# Fitting a minibinder to a cupin surface

The site on this cupin type-2 domain-containing protein posed a problem of mixed chemistry. A tyrosine, prolines and aliphatic side chains lay among acidic and basic residues, so a binder had to cover nonpolar surface while accommodating both kinds of charge.

Target sequence: MSGKEPYASEDEFKKRVIHYPQVPLTELVPGSNSHLVFGERAMVSFLTMSANSYFPPHRHEAEQIMTVIEGYMDEIIEGKLYRVKKGDVIILPSNIEHGGRLREVDCKVIDIFIPPREDYREKYLKTLEKAKKGKN

Starting 74-residue binder: SRPLTPEERERERQILLASLRKNFAWRENNPDLSAAQKRQYFEDLKRLIKFWLRRFVGDEEIEEVLRKVERRLA

Modelled complex:
Amino acid sequence: MSGKEPYASEDEFKKRVIHYPQVPLTELVPGSNSHLVFGERAMVSFLTMSANSYFPPHRHEAEQIMTVIEGYMDEIIEGKLYRVKKGDVIILPSNIEHGGRLREVDCKVIDIFIPPREDYREKYLKTLEKAKKGKN
Amino acid sequence: SRPLTPEERERERQILLASLRKNFAWRENNPDLSAAQKRQYFEDLKRLIKFWLRRFVGDEEIEEVLRKVERRLA
């Protein structure tokens, strides 16, 4: 440390910094694939939703903040259609019923869930397990 | 808010059916789903069908998928 800038070691860096495109894709439901990144009190999902899809309504305790980064879709919130596009941020409070209708283009979003969705953690762990087996 | 043309309606119907069949098969055949997850996902699929069936009232093909889902949940 004498005179050197205190850059983190490679191990320290990898502990905190995740390059999300290298995270194996997790299929959440048909047509919905995500790089899932978990913090302690929140998680981030880098999600691609396929064109020409219907996503069943569901609900979860985690609050969801969805940012549209590419394309557009109809978000269905409590039975109402909201046409959302790049730059829109959708606030989905705890346990609100929501679903989706993807029109003729794919839609990419970043979802933040507070707290982390444990059902997604389970799927993520299964995805990692499969990736290790496939690398034999 | 405008009504769909007959061509647009038929296209929407075909897209919905394809999506329902894919969603059903994925749930049925996915070895990574627990029994509890399968049940929840079929419940979600039932709600999807009921929500969108309003636009296709009496459609036998869509109703057949709903009946299959209901049997899986029984």
């Amino acid at each position: 440390m004498s005179g050197k800038e205190p850059y983190a070691s490679e191990d320290e860096f990898k502990k905190r910094v995740i390059h999300y495109p290298q995270v194996p894709l997790t299929e959440l439901v048909p047509g919905s694939n995500s790089h899932l990144v978990f913090g302690e009190r929140a998680m981030v999902s880098f999600l691609t939703m396929s064109a020409n899809s219907y996503f069943p309504p569901h609900r979860h305790e985690a609050e969801q903040i969805m940012t549209v980064i590419e394309g557009y879709m109809d978000e269905i919130i409590e039975g109402k259609l909201y046409r959302v596009k790049k730059g829109d941020v959708i606030i989905l409070p705890s346990n609100i019923e929501h679903g989706g209708r993807l029109r003729e283009v794919d839609c990419k979003v970043i979802d933040i869930f507070i707290p982390p969705r444990e059902d997604y953690r389970e799927k993520y762990l299964k995805t990692l397990e499969k990736a290790k087996k496939g690398k034999n | 808010s405008r009504p769909l043309t007959p061509e647009e309606r038929e296209r929407e119907r075909q897209i919905l059916l394809a999506s329902l069949r894919k969603n059903f098969a994925w749930r049925e055949n996915n070895p990574d789903l627990s029994a509890a997850q399968k049940r929840q996902y079929f419940e979600d699929l039932k709600r999807l069908i009921k929500f969108w069936l309003r636009r296709f009232v009496g459609d036998e093909e869509i109703e057949e998928v709903l009946r299959k889902v209901e049997r899986r949940l029984a």

All structures and binding effects here were computed, and experiments would be needed to confirm them. Each step changed the baseline, meaning the best design up to that point.

## Step 1: L16→A

Given L16→A, the variant was expected to fall short of the baseline in binding. Leucine in the binder's first helix had packed against target Y54, which alanine only grazed. The shorter side chain probably left the ring less well covered.

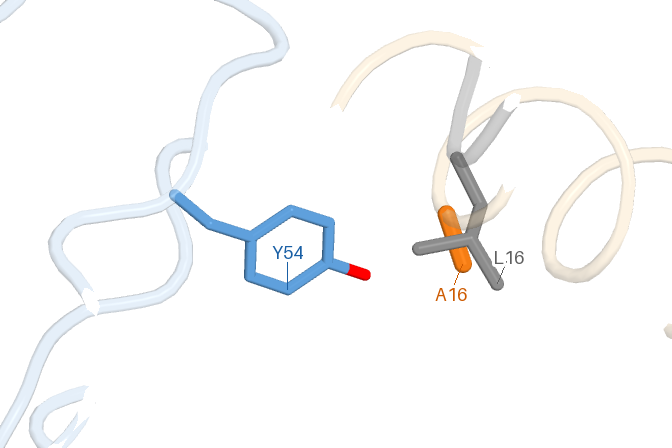
L16→A beside target Y54, with the old side chain gray, the new one orange and target residues blue. Only one of the repeated predictions is pictured each time, with dashes for its possible hydrogen bonds; some don't hold up in repeat predictions, and the text doesn't count them.

## Step 2: N23→H

Modelling N23→H suggested better binding. Asparagine in the first helix had only brushed target P30, Y54 and P56. Histidine packed against V29, P30 and P56 and hydrogen-bonded to the Y54 backbone, so its flat, polar ring seemed to suit both needs. Elsewhere, binder Y41 settled against target V29 but lost its hydrogen bond to K123. This variant became the baseline.

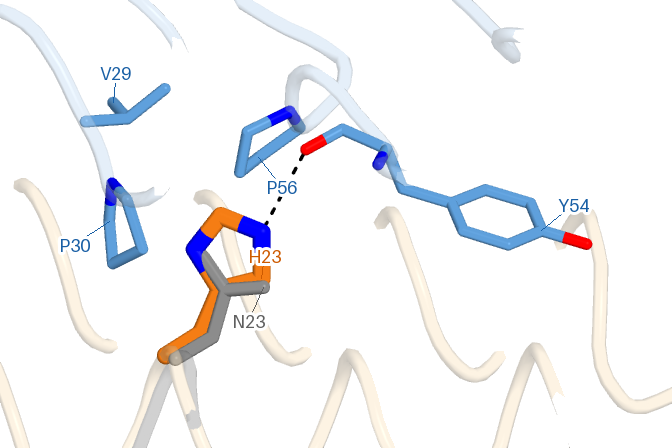
N23→H with target V29, P30, Y54 and P56.

## Step 3: Y41→H

With Y41→H, the binder was predicted to hold the target far less strongly. Tyrosine in the second helix had rested against target V29. The variant could not be placed reliably on the target, leaving no new contacts to explain the drop.

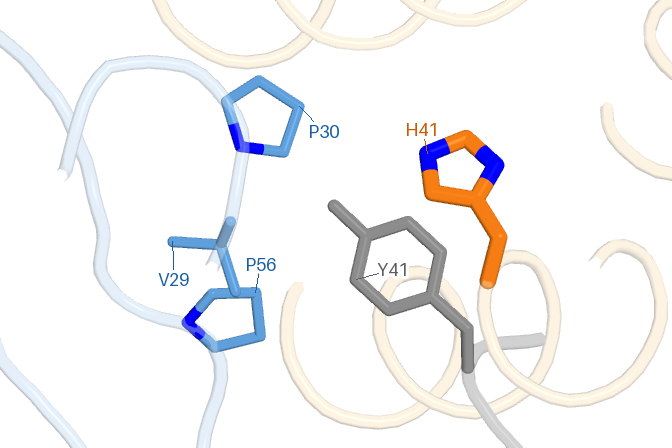
Y41→H with target V29, P30 and P56.

## Step 4: W52→F

In the W52→F variant, the modelled interaction was weakened. Both rings, at this second-helix position, packed against target Y54, I76, L81 and R101. The contacts therefore gave no explanation, though tryptophan's broader face may have covered the patch more fully.

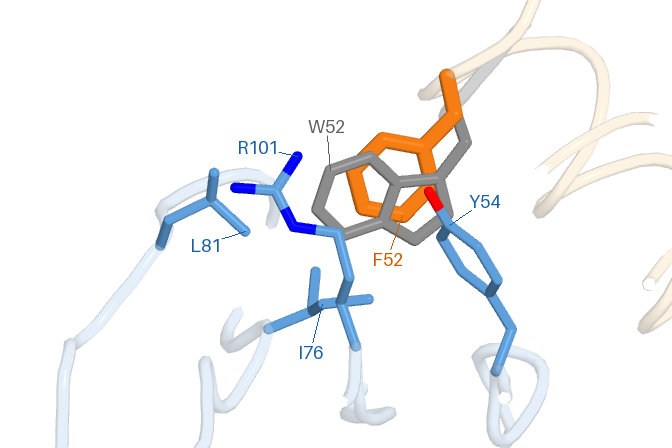
W52→F with target Y54, I76, L81 and R101.

## Step 5: H23→M + W26→L

H23→M + W26→L appeared highly unfavorable to predicted binding. Binder H23 had supplied packing and the bond to the target's Y54 backbone, while W26 had covered target E27 through P30 and hydrogen-bonded to E27. Neither replacement could donate such a side-chain bond, but no dependable complex emerged, and neither could be blamed individually.

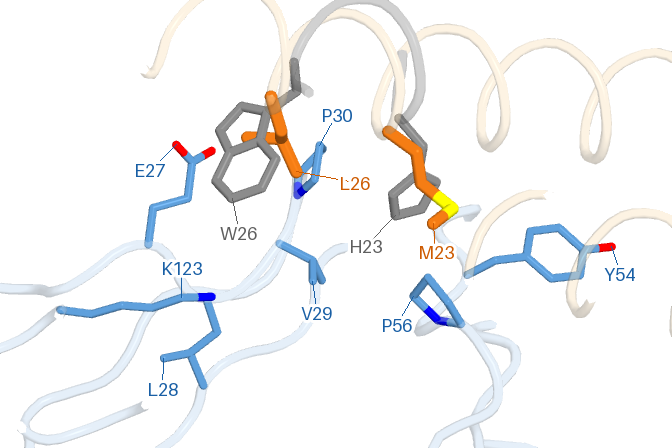
H23→M + W26→L laid onto the earlier pose, with target E27 through P30, Y54, P56 and K123.

## Step 6: D44→N

Given D44→N, binding was expected to fall far below the baseline. Aspartate in the second helix had made only glancing contact with target P56, P57 and H58, yet the variant had no trustworthy binding position. Asparagine is similar in size but neutral, which suggested that the negative charge mattered.

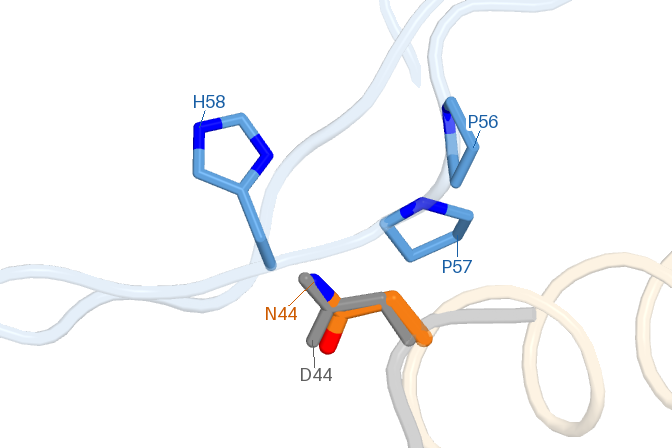
D44→N with target P56, P57 and H58.

## Step 7: R47→Y

The calculation for R47→Y suggested poorer binding. Arginine in the second helix had packed on target P57, hydrogen-bonded to its backbone and formed a salt bridge with E97. Tyrosine packed on both and hydrogen-bonded to E97, apparently an inadequate substitute for the charge pair and backbone bond. Binder F51 and W52 also lost some packing.

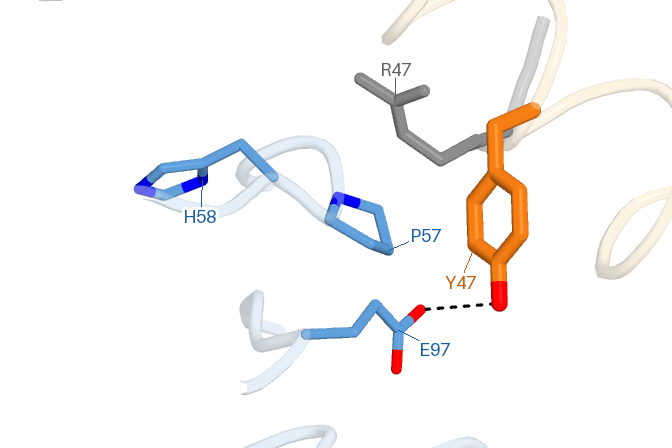
R47→Y with target P57, H58 and E97.

## Step 8: R47→E

If edited by R47→E, the binder was predicted to bind much more weakly. Glutamate kept no lasting target contact, giving up arginine's hold on P57 and E97. Repulsion from the acidic E97 plausibly made this worse than the neutral tyrosine.

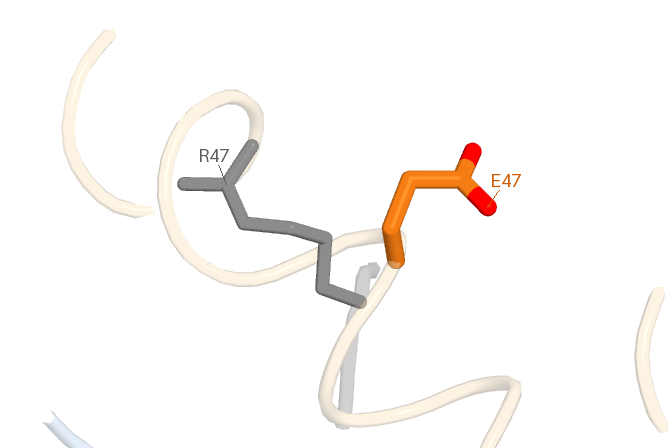
R47→E, with the old binder laid onto the new pose and no target residue close enough to draw.

## Step 9: R27→I

In the R27→I variant, the computed interaction was strengthened. Neither side chain at this first-helix position steadily touched the target, so the effect was presumably indirect. Binder Y41 gained hydrogen bonds to target K123 and the L28 backbone, while binder L45 lost packing on P56. The change was carried forward.

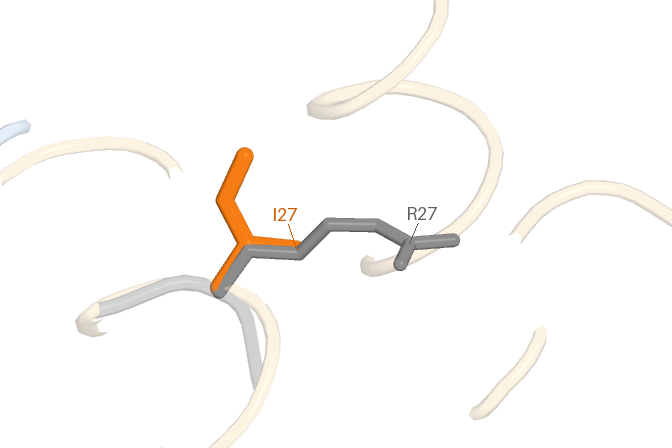
R27→I, with no target residue close enough to draw.

## Step 10: L16→R

L16→R seemed strongly unfavorable to modelled binding. Like leucine, arginine packed on target Y54, but it brought a positive charge close to target R101. Binder W52 also lost contact with I76 and L81. Taken with the alanine result, this suggested a need for uncharged bulk.

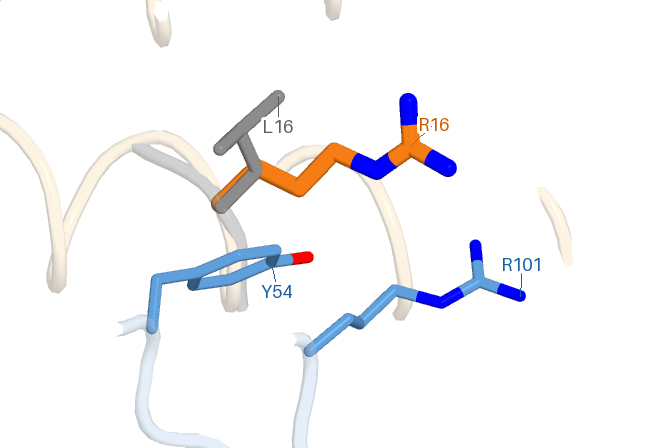
L16→R with target Y54 and R101.

## Step 11: D44→E

Given D44→E, the variant was expected to roughly equal the baseline. Glutamate packed against target H58, which aspartate had only skimmed. Its acceptance, unlike that of asparagine, supported the inference that charge mattered more than length. The baseline kept aspartate.

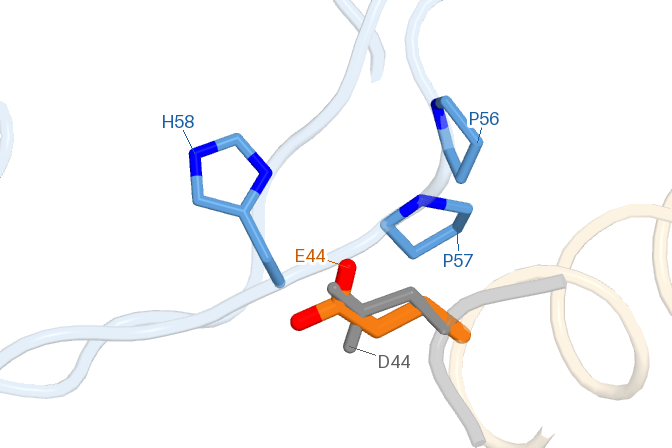
D44→E with target P56, P57 and H58.

## Step 12: L33→D + L48→E

Modelling L33→D + L48→E suggested much poorer binding. Binder L33, in a loop, had lightly touched target K123, while L48 in the second helix had nestled against Y54, P56 and P57. No credible complex was obtained. Burying a carboxylate against those rings was a plausible cost, although the two changes were not separated.

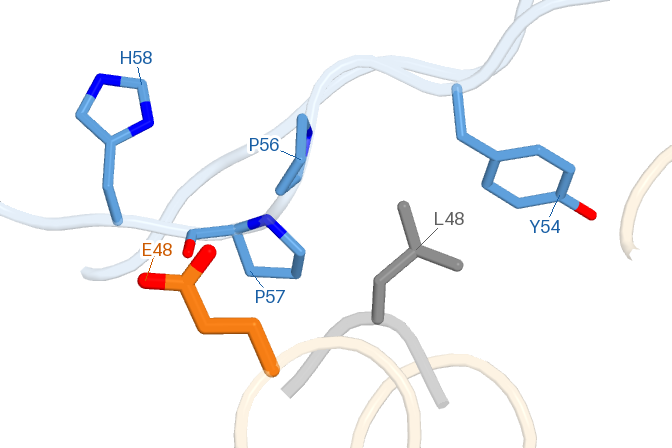
L48→E with target Y54, P56, P57 and H58.

## Step 13: Y41→H + R55→E

With Y41→H + R55→E, the binder was predicted to bind more strongly. Histidine kept the hydrogen bond to target K123 but gave up tyrosine's V29 packing and L28 backbone bond. Position 55, also in the second helix, had no steady target contact before or after, and binder D32 gained packing on target K130.

Y41→H had fared very poorly in step 3, without I27 or E55, so its effect evidently depended on context. The contacts did not explain the gain, and neither change earned sole credit. Both entered the baseline.

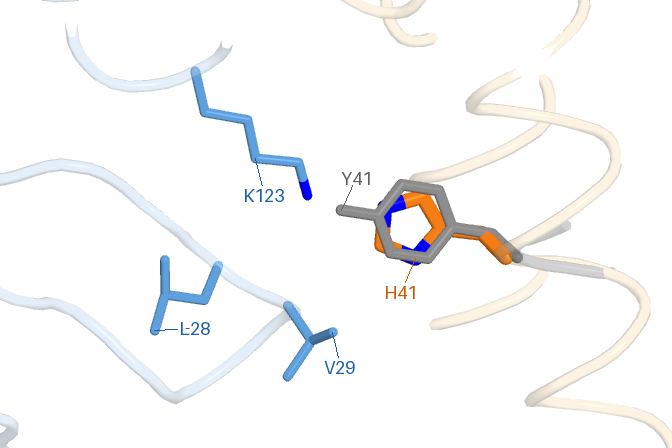
Y41→H with target L28, V29 and K123.

## Step 14: L48→F

In the L48→F variant, the predicted interaction was weakened. Phenylalanine retained leucine's contacts with target Y54, P56 and P57, but binder F51 lost L81, and W52 lost I76 and L81. The bulkier ring probably held these neighbors away from the target.

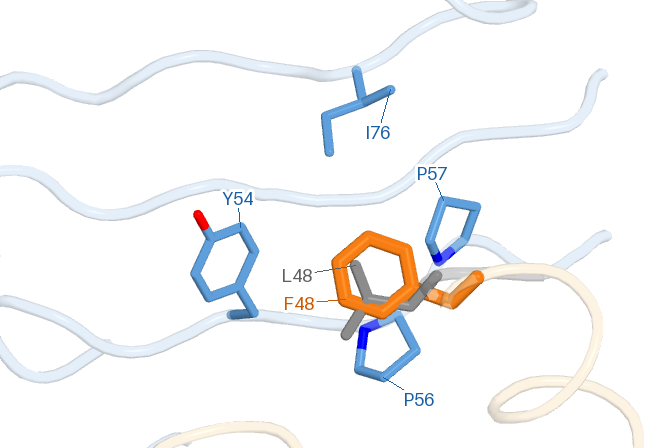
L48→F with target Y54, P56, P57 and I76.

## Step 15: S19→V

S19→V appeared unfavorable to computed binding. Both residues packed on target Y54 from the first helix, but with valine, binder H23 lost its bond to the Y54 backbone and F51 lost contact with L81. The branched side chain may have crowded this spot.

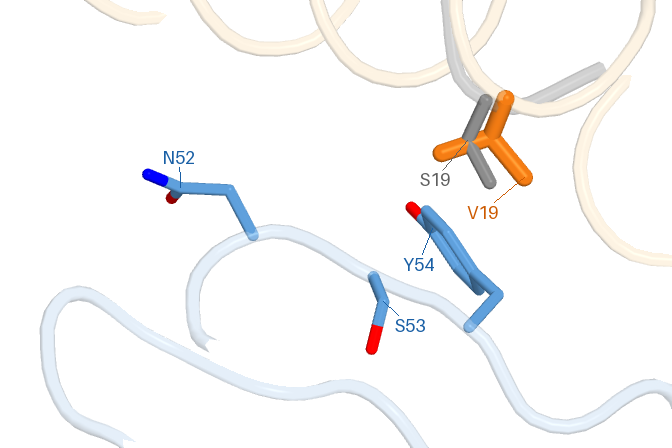
S19→V with target N52, S53 and Y54.

## Step 16: L45→K

Given L45→K, the variant was expected to fall well short of the baseline. Leucine in the second helix had only just reached target P56, and the lysine variant yielded no reliable pose. So slight a contact explained little, though the added charge might have disturbed the binder's own packing.

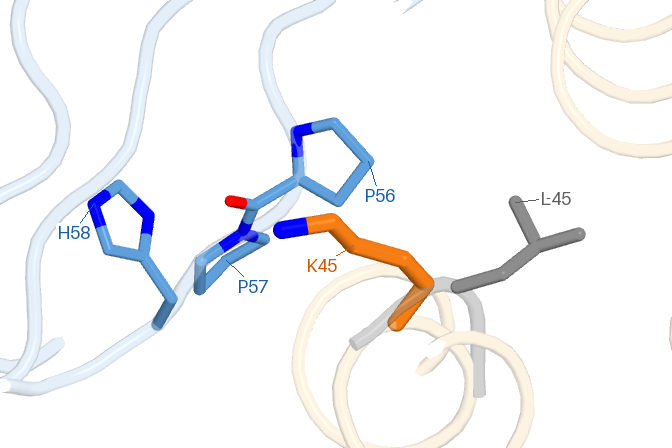
L45→K laid onto the earlier pose, with target P56, P57 and H58.

## The resulting design

The best design came from step 13 and carried N23→H + R27→I + Y41→H + R55→E. Its interface was modelled with confidence, and its predicted binding was far better than that of the start.

Final sequence: SRPLTPEERERERQILLASLRKHFAWIENNPDLSAAQKRQHFEDLKRLIKFWLREFVGDEEIEEVLRKVERRLA

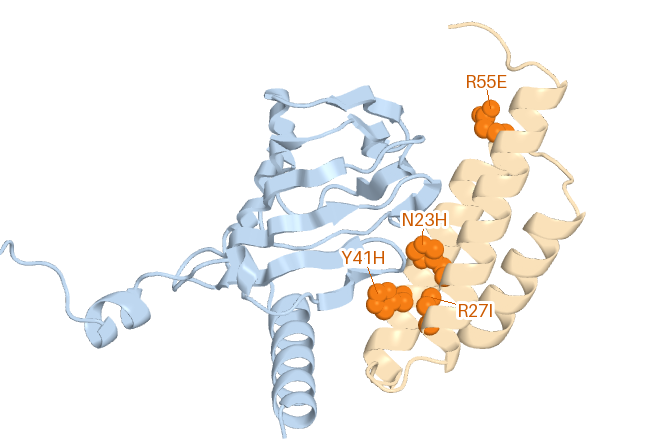
The final complex, with the target pale blue, the binder pale orange and side chains differing from the start as orange spheres.

## What the target wanted

The predictions favored closely fitted packing around target Y54: leucines at binder positions 16 and 48, a small serine at 19, and tryptophan at 52, which shared the I76 and L81 patch with F51. Histidine at 23 joined packing to a backbone hydrogen bond, while neighboring W26 covered target E27 through P30.

Around this center, they favored arginine at binder position 47 facing target E97, and either acid at 44 beside target H58. Binder E12 paired with target R101 and R103, and D32 with K130, though neither was varied. Isoleucine at 27 helped without steady contact, and histidine at 41 was favored only alongside I27 and E55.

The models argued against shrinking binder positions 16 or 52, enlarging 19 or 48, neutralizing 44, putting lysine at 45, and placing like charges near target R101 or E97.